The site on this toxin from Betaproteobacteria poses a problem of mixed chemistry. It is largely helical, with leucine, isoleucine and aromatic side chains lying among glutamates, so a binder has to cover greasy surface while accommodating charged neighbours. The binder here is a nanobody (VHH). All structures and changes in binding described below are computed, and none is measured.

Target sequence: MSRVRLRPQAELDILEIWTYIAEDNFAAADRWVDALNDSFALWATQPALGRPRDEVDAGLRSLAFGRYVVFYETLADGIDVIRVLHGSRDVDQAFNR

Starting nanobody: EVQLLESGGGLVQPGGSLRLSCAASGFLVSDDFMSWVRQAPGKGPEWVSGIDGEGDETYYADSVKGRFTISRDNSKNTLYLQMNSLRAEDTAVYYCARAEKINREDFTIRIYRGQGTLVTVSS

This is the structural model for those sequences.
């Protein structure tokens, strides 16, 4: 059974992105979140799919989602989502480096 | 079945204070990440503040840090936003937002919001 776990900072990341997209309208923001949820579910079935990002933190992986990059760690049976960042963001700063 | 009802908005002078409330039903405010989001007239929505369901950690946008305080009262199932030192640029419709986790171990996030309460800061 594949599972998705979200860290609190990832929840905040998602809500901030949702808020940004809601500038167009709330329905568009909701659709973006729905698509993200679908991607999480798919990735949880193939946790090794993402690029290794050990240069950021040991065991970290990333996958692109549109303009954003999702950082996660593998679980025995899924993924643990750590951050969801705009692709232009400074990764070192976002991870307190 | 999930309902979020904001209240406490109104007209206030610059430098004044207001406390917004968000009465929740159909879920416990203690279980989920709860937030306030605002939308000024003619502008896009802006995230204002949030509170973590697990550790009661609080988060603020830079524009409101030191002036606004988010809190919740679990016995009343209500989220609050205490707004002090209000400025004209705080004028907006304020929405309570919930980030639902369907299952703690099989997380699917959904965002709910209420209808909003209007805050007008004007001399």
């Amino acid at each position: 059974m594949s599972r998705v776990r979200l860290r609190p900072q990832a929840e905040l990341d998602i809500l901030e992105i949702w808020t940004y997209i809601a500038e167009d309208n709330f329905a568009a923001a909701d659709r973006w979140v729905d698509a993200l949820n679908d991607s999480f579910a798919l990735w949880a079935t193939q946790p090794a799919l993402g690029r290794p990002r050990d240069e950021v933190d040991a065991g970290l992986r990333s996958l692109a989602f549109g303009r954003y990059v999702v950082f996660y760690e593998t679980l025995a049976d899924g993924i643990d989502v750590i951050r969801v960042l705009h692709g232009s963001r400074d990764v070192d700063q976002a991870f307190n480096r | 079945e999930v309902q979020l009802l904001e209240s406490g908005g109104g007209l206030v002078q610059p430098g004044g204070s207001l406390r917004l409330s968000c009465a929740a039903s159909g879920f416990l405010v203690s279980d989920d990440f709860m937030s306030w989001v605002r939308q000024a007239p003619g502008k896009g929505p802006e995230w204002v503040s949030g509170i973590d369901g697990e550790g009661d950690e609080t988060y603020y946008a830079d524009s409101v840090k030191g002036r606004f305080t988010i809190s919740r009262d679990n016995s009343k199932n209500t989220l609050y936003l205490q707004m002090n030192s209000l400025r004209a640029e705080d004028t907006a419709v304020y929405y309570c937002a919930r980030a639902e986790k369907i299952n703690r171990e099989d997380f699917t996030i959904r965002i709910y919001r209420g209808q909003g309460t209007l805050v007008t800061v004007s001399s």

Numbering runs sequentially along each chain, without an antibody scheme. At the start, the nanobody's Phe33, Trp47 and Tyr59 gather around target Leu12, while CDR3 reaches from target Val4 to Trp18 and Asn37. Each variant is made from, and compared with, the best design so far, called the working design.

The D106V variant is predicted to engage the target about as strongly as the starting design does. This CDR3 position trades contact with target Arg3 for contact with target Ala41. The exchange appears to be an even one, and Asp106 stays.

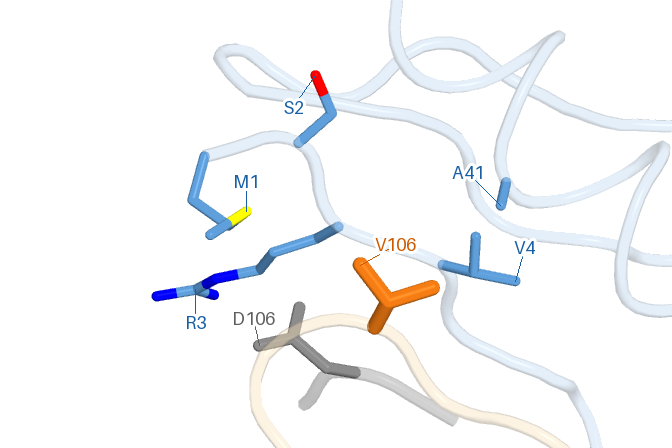
D106V near target Arg3, Val4 and Ala41, with the old side chain gray, the new one orange and target residues blue. These views use one predicted model apiece and draw its polar contacts as dashes; the text goes by what most predictions agree on, which may be fewer bonds.

Predicted affinity after D106P improves. Proline makes no lasting contact with the target, and the pose shifts: binder Arg113 gains target Trp18, while binder Phe107 loses its backbone hydrogen bond to target Val4, among other changes. Proline restricts the backbone, so the benefit may come from the shape of CDR3. D106P enters the working design.

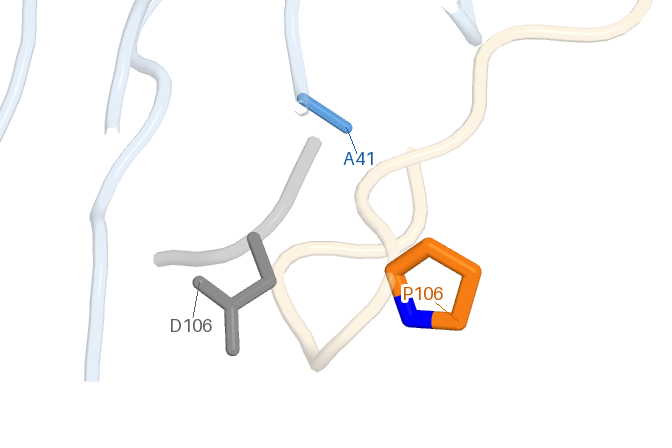
D106P near target Ala41, with the old binder laid onto the new pose.

I read K101H with I109V as a loss for predicted binding. In CDR3, His101 gives up lysine's salt bridge to target Glu11 and hydrogen-bonds to the backbone of target Val4. Val109 keeps the backbone hydrogen bond to target Asn37 but moves from target Ile14 to Leu6 and Val33. The missing charge pair is a plausible cost, though the two effects cannot be separated.

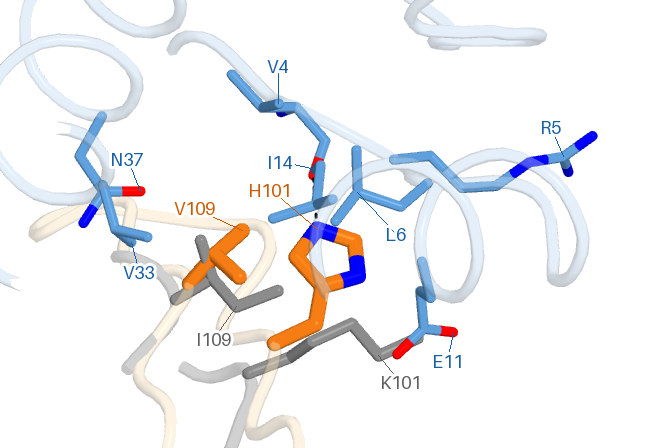
I109V and K101H among target Val4, Leu6, Glu11, Ile14, Val33 and Asn37.

With K101F and I111Q in place, the modelled binder falls far below the working design and has no reliable pose. The pair removes the charge facing target Glu11 and puts a polar amide where binder Ile111 lies against target Leu15 and Trp18. Either could be damaging.

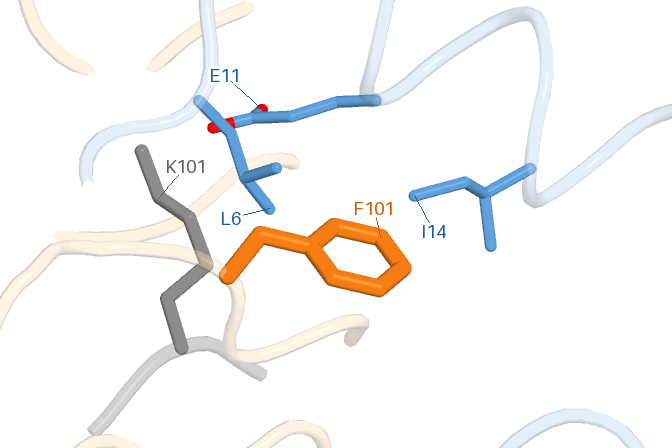
K101F with target Leu6, Glu11 and Ile14.

The A99R variant is expected to bind far less strongly than the working design. Ala99 in CDR3 only grazes target Glu11, and with arginine no dependable complex emerges. Although the nearby glutamate offers an opposite charge, arginine may be too long and polar for a space also bordered by hydrophobic residues.

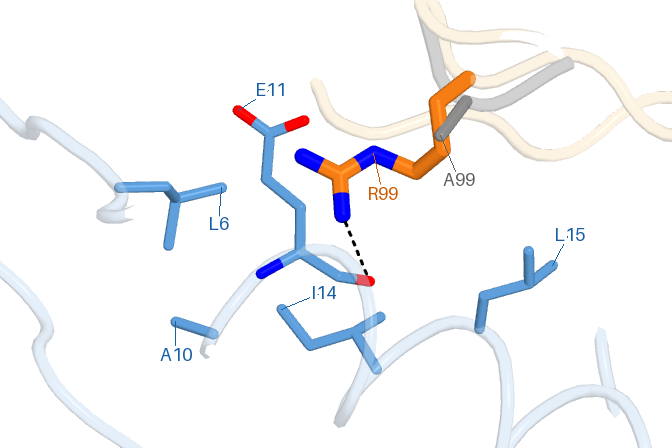
A99R with target Leu6, Glu11, Ile14 and Leu15.

Computed affinity after F107P and I111P drops sharply, and the binder's placement becomes uncertain. In the working design, Phe107 covers target Val4, Leu6 and Phe40, and Ile111 covers target Leu15 and Trp18. The prolines remove much of that hydrophobic bulk and may also distort CDR3.

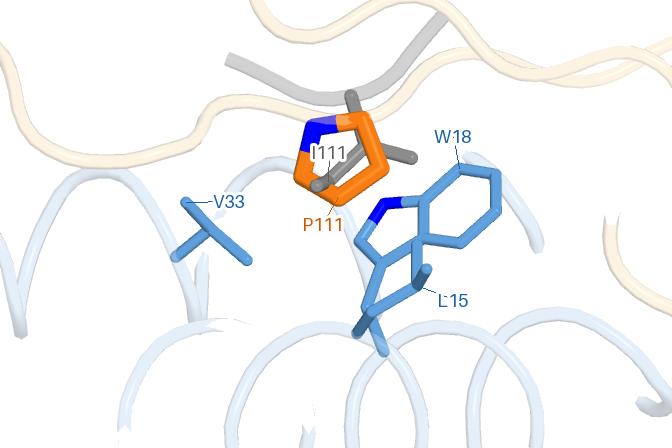
I111P with target Leu15, Trp18 and Val33.

As I see it, S35F is a setback for predicted binding. Ser35 in CDR1 scarcely reaches target Leu15, whereas phenylalanine rests against both Leu15 and Trp18 of the target. The added contact does not explain the loss, though the ring may be too bulky to sit comfortably here.

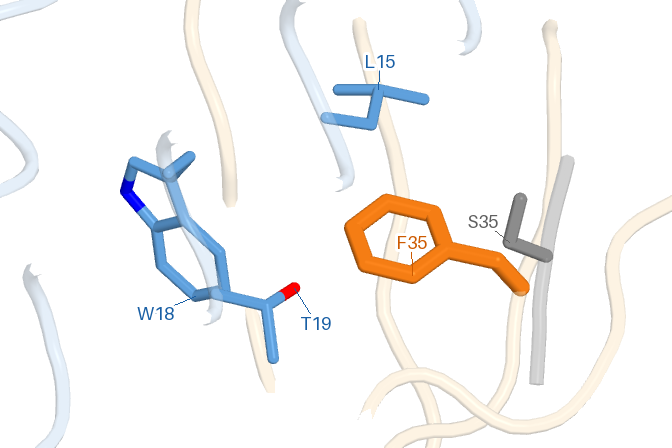
S35F with target Leu15, Trp18 and Thr19.

Carrying F33N and T108N, the binder is predicted to underperform the working design by a wide margin, with no trustworthy pose. Phe33 in CDR1 ordinarily lies across target Glu11 and Leu12, while Thr108 in CDR3 only brushes target Asn37. Loss of the ring seems the likelier cause, but it is not tested alone.

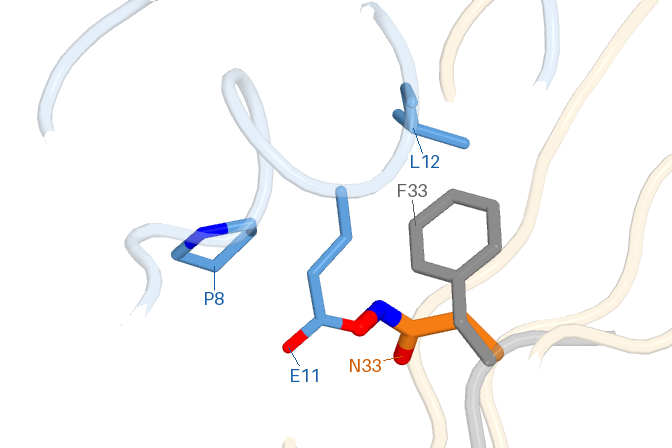
F33N with target Pro8, Glu11 and Leu12.

The variant combining Y59F and A99L engages the target far more strongly in the model than the working design does. Phe59 in CDR2 keeps target Leu12 and adds Pro8. Leu99 settles against target Glu11 and Ile14, apparently filling space that alanine leaves empty. Binder Ser35 also gains target Leu15, and binder Ile109 gains target Leu6 and Val33. Both mutations are carried forward, though this comparison cannot divide the credit.

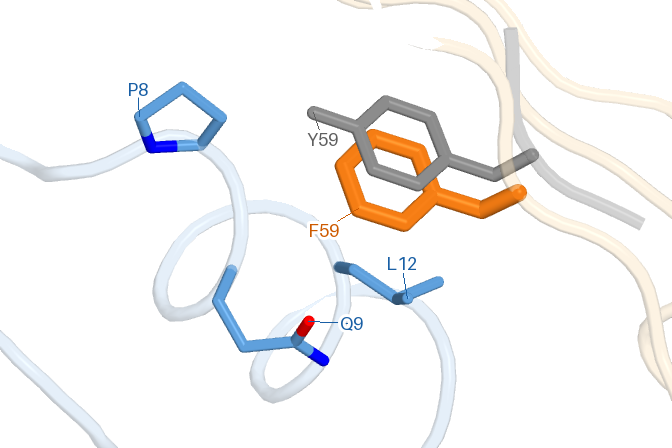
Y59F with target Pro8, Gln9 and Leu12.

Predicted affinity after L99N and F107W is greatly reduced. Asn99 hydrogen-bonds to the backbone of target Glu11 but no longer covers Ile14. Trp107 keeps target Val4 while leaving Leu6 and Phe40 for Arg3 and Ala41. Both positions surrender hydrophobic packing, which the new hydrogen bond apparently cannot repay.

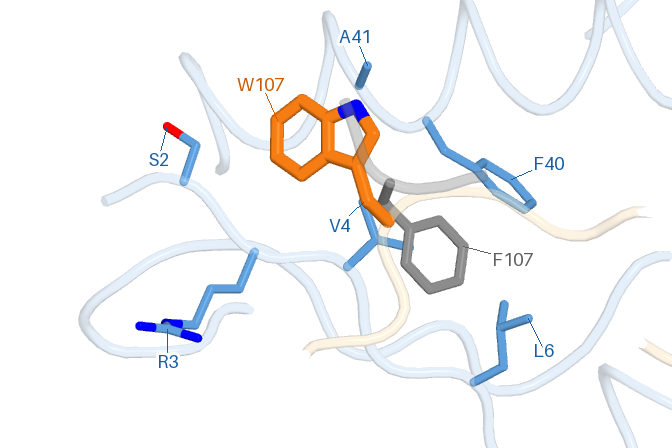
F107W with target Arg3, Val4, Leu6, Phe40 and Ala41.

I count F59Y as a gain for predicted binding, and it joins the working design. The restored tyrosine keeps target Leu12 and lets go of Pro8, while binder Trp47 gains target Thr19. Its hydroxyl may suit a partly exposed position. The reversion also isolates A99L as the source of the large gain seen when it was paired with Y59F.

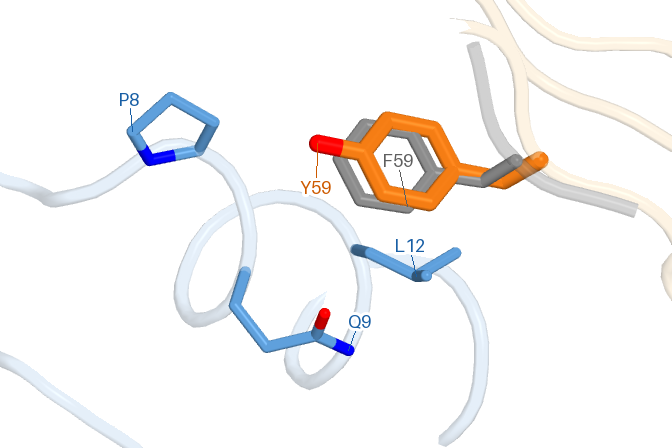
F59Y with target Pro8, Gln9 and Leu12.

With D52S and N103Y in place, the binder roughly matches the working design in predicted affinity. Ser52 in CDR2 touches target Pro8 just as aspartate does. In CDR3, Asn103 hardly meets target Val4, and tyrosine finds no stable partner. Neither change appears to matter much here, and the pair is not kept.

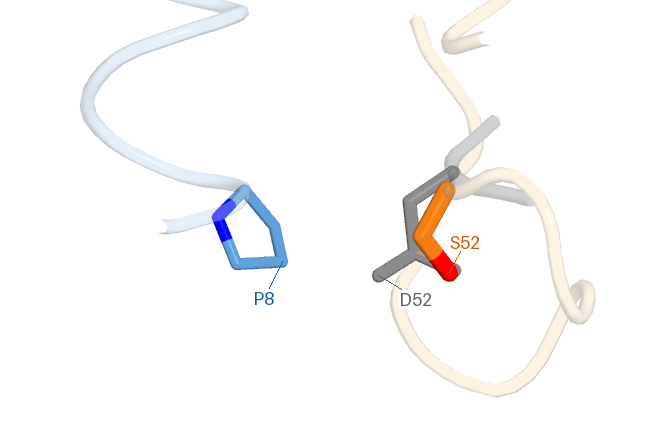
D52S beside target Pro8.

The variant with I109L and I111L is predicted to hold the target far less strongly than the working design does. Leu111 retains target Leu15 and Trp18. Leu109 keeps target Leu6 and the bond to Asn37, but exchanges Val33 and Phe40 for Ile14, which binder Leu99 no longer touches. Since leucine and isoleucine are isomers, side-chain branching probably matters at one or both positions.

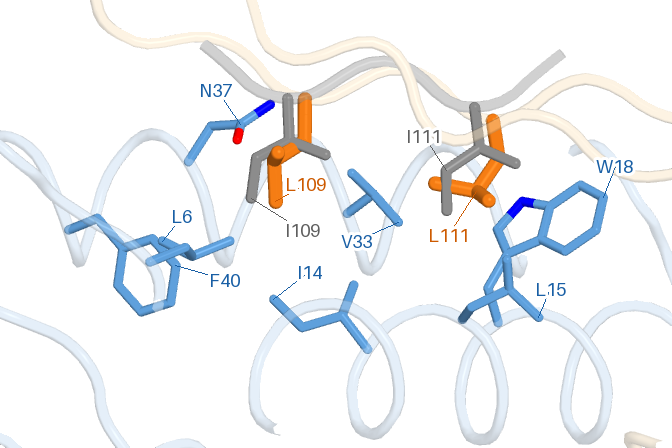
I109L and I111L among target Leu6, Ile14, Leu15, Trp18, Val33 and Phe40.

Modelled affinity after S35D and F107Y falls steeply. Asp35 presses a charge against target Leu15, which is likely to carry a desolvation cost. Tyr107 holds target Val4 but loses Leu6 and Phe40, perhaps because its hydroxyl is unwelcome between them. Either mutation could account for the drop.

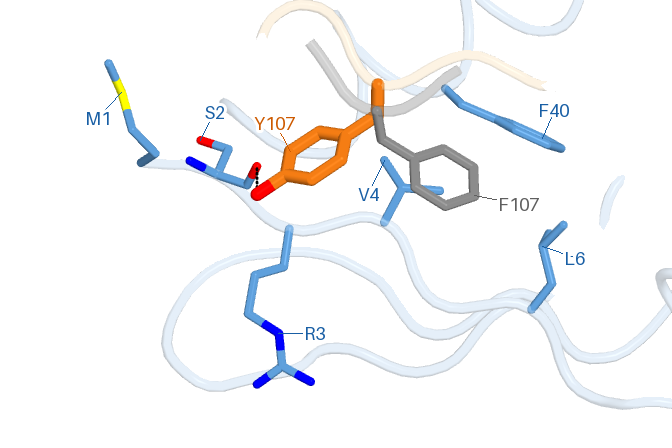
F107Y with target Val4, Leu6 and Phe40.

To my eye, D52S with Y59W is a gain for computed binding, and both enter the working design. Ser52 stays on target Pro8 and Trp59 spans target Pro8 and Leu12, although binder Ile111 loses target Leu15. The earlier neutral pair containing D52S points toward tryptophan without proving it. Reaching Pro8 cannot be the whole reason, since binder Phe59 does that too. A broad ring with a polar group may be what suits this spot.

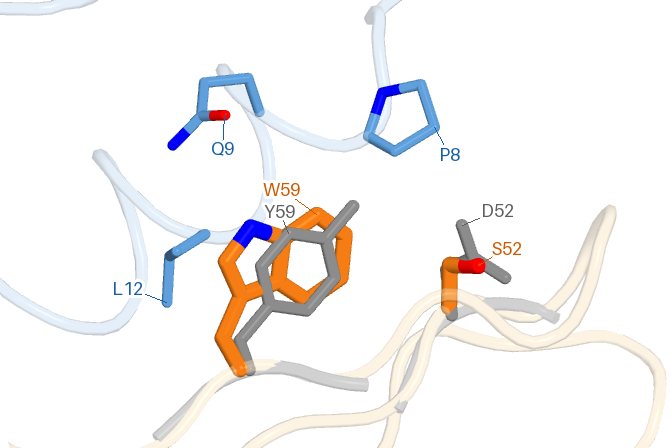
Y59W and D52S with target Pro8, Gln9 and Leu12.

With F33Y and K101I, the binder is expected to trail the working design badly. Tyr33 keeps target Leu12 but shifts from Glu11 to Leu15. Ile101 still touches target Leu6 and Glu11, yet cannot form the salt bridge. Covering that carboxylate without a countercharge could be costly, as could the added hydroxyl.

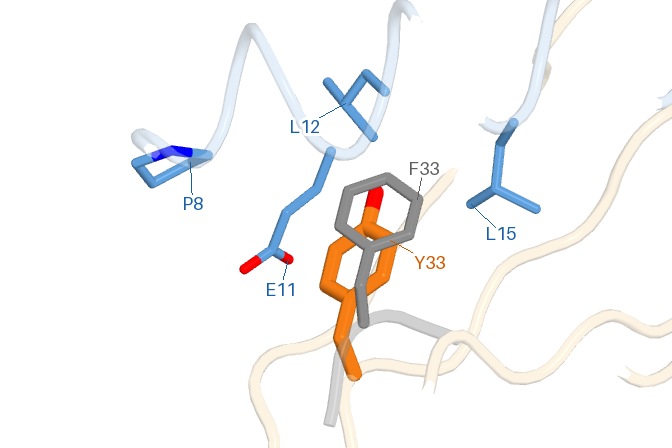
F33Y with target Pro8, Glu11, Leu12 and Leu15.

The variant bearing L99W and I109K is computed to engage the target far more weakly than the working design. Trp99 keeps target Glu11 and Ile14, though it may crowd binder Lys101, which loses its packing. Lys109 abandons target Leu6, Val33 and Phe40 along with the hydrogen bond to Asn37. A charge probably fits that hydrophobic patch poorly, but the blame may be shared.

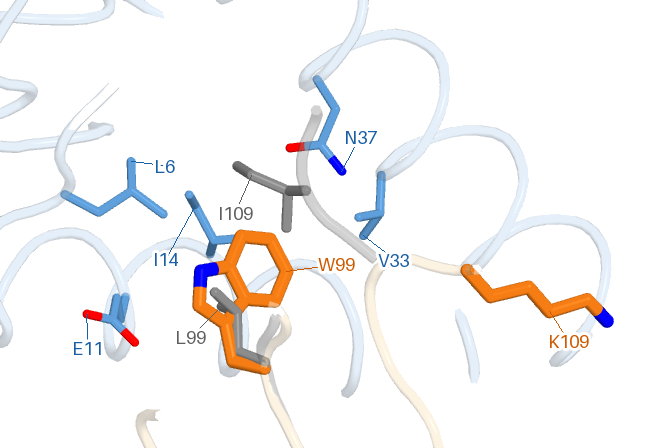
I109K and L99W with target Leu6, Glu11, Ile14, Val33 and Asn37, the old binder laid onto the new pose.

Predicted affinity after K101G is reduced. Glycine loses both the packing against target Leu6 and Glu11 and the salt bridge. Made alone, this mutation shows that binder Lys101 contributes, although its charge, its aliphatic stem and its firmer backbone could each play a part.

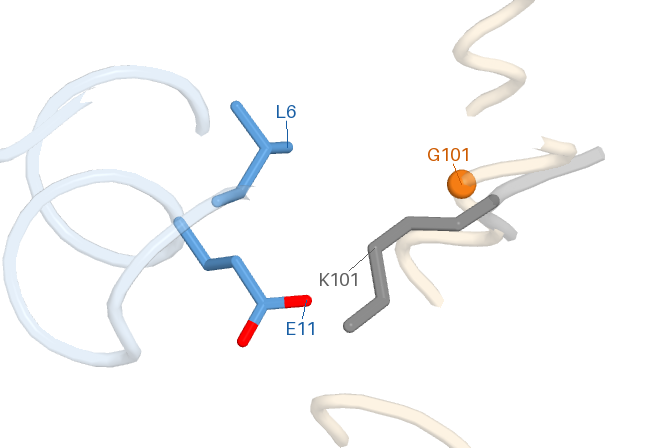
K101G with target Leu6 and Glu11.

The best design overall carries D52S, Y59W, A99L and D106P. Its interface is modelled with confidence, and it is predicted to bind far better than the start.

Its sequence: EVQLLESGGGLVQPGGSLRLSCAASGFLVSDDFMSWVRQAPGKGPEWVSGISGEGDETWYADSVKGRFTISRDNSKNTLYLQMNSLRAEDTAVYYCARLEKINREPFTIRIYRGQGTLVTVSS

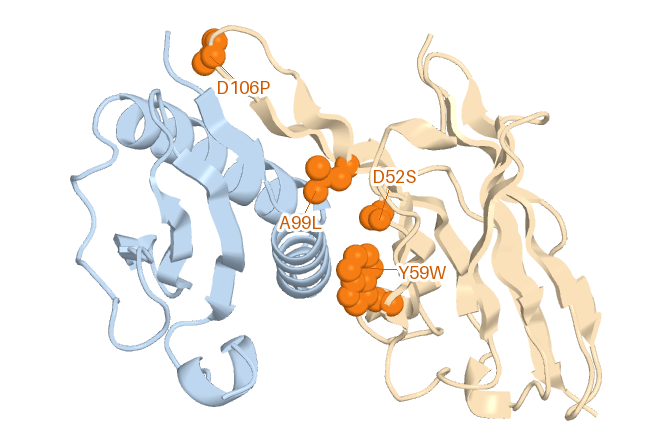
The whole final complex, with the target pale blue, the binder pale orange and side chains that differ from the start as orange spheres.

The predictions favor closely fitted hydrophobic side chains in CDR3, accompanied by a lysine at binder position 101 to pair with target Glu11. The clearest gain is leucine at 99, against target Glu11 and Ile14. They also favor keeping binder Phe107 and Ile109 on the patch around target Leu6 and Phe40, Ile111 on target Trp18, and Phe33 on target Glu11 and Leu12, though the evidence for these comes from paired mutations. Proline is preferred at binder position 106, probably for loop shape. At 59, over target Leu12, tyrosine ranks above phenylalanine, and tryptophan together with Ser52 ranks higher still. The framework residues Pro45, Trp47 and Arg113 complete the interface and remain untested.

The predictions argue against arginine at binder position 99, a bulky ring in place of Ser35, and removal of Lys101. More tentatively, they disfavor polar or charged replacements facing the target's hydrophobic patches. Even conservative swaps call for care, since changing binder Ile109 and Ile111 together to leucine brings a large predicted loss.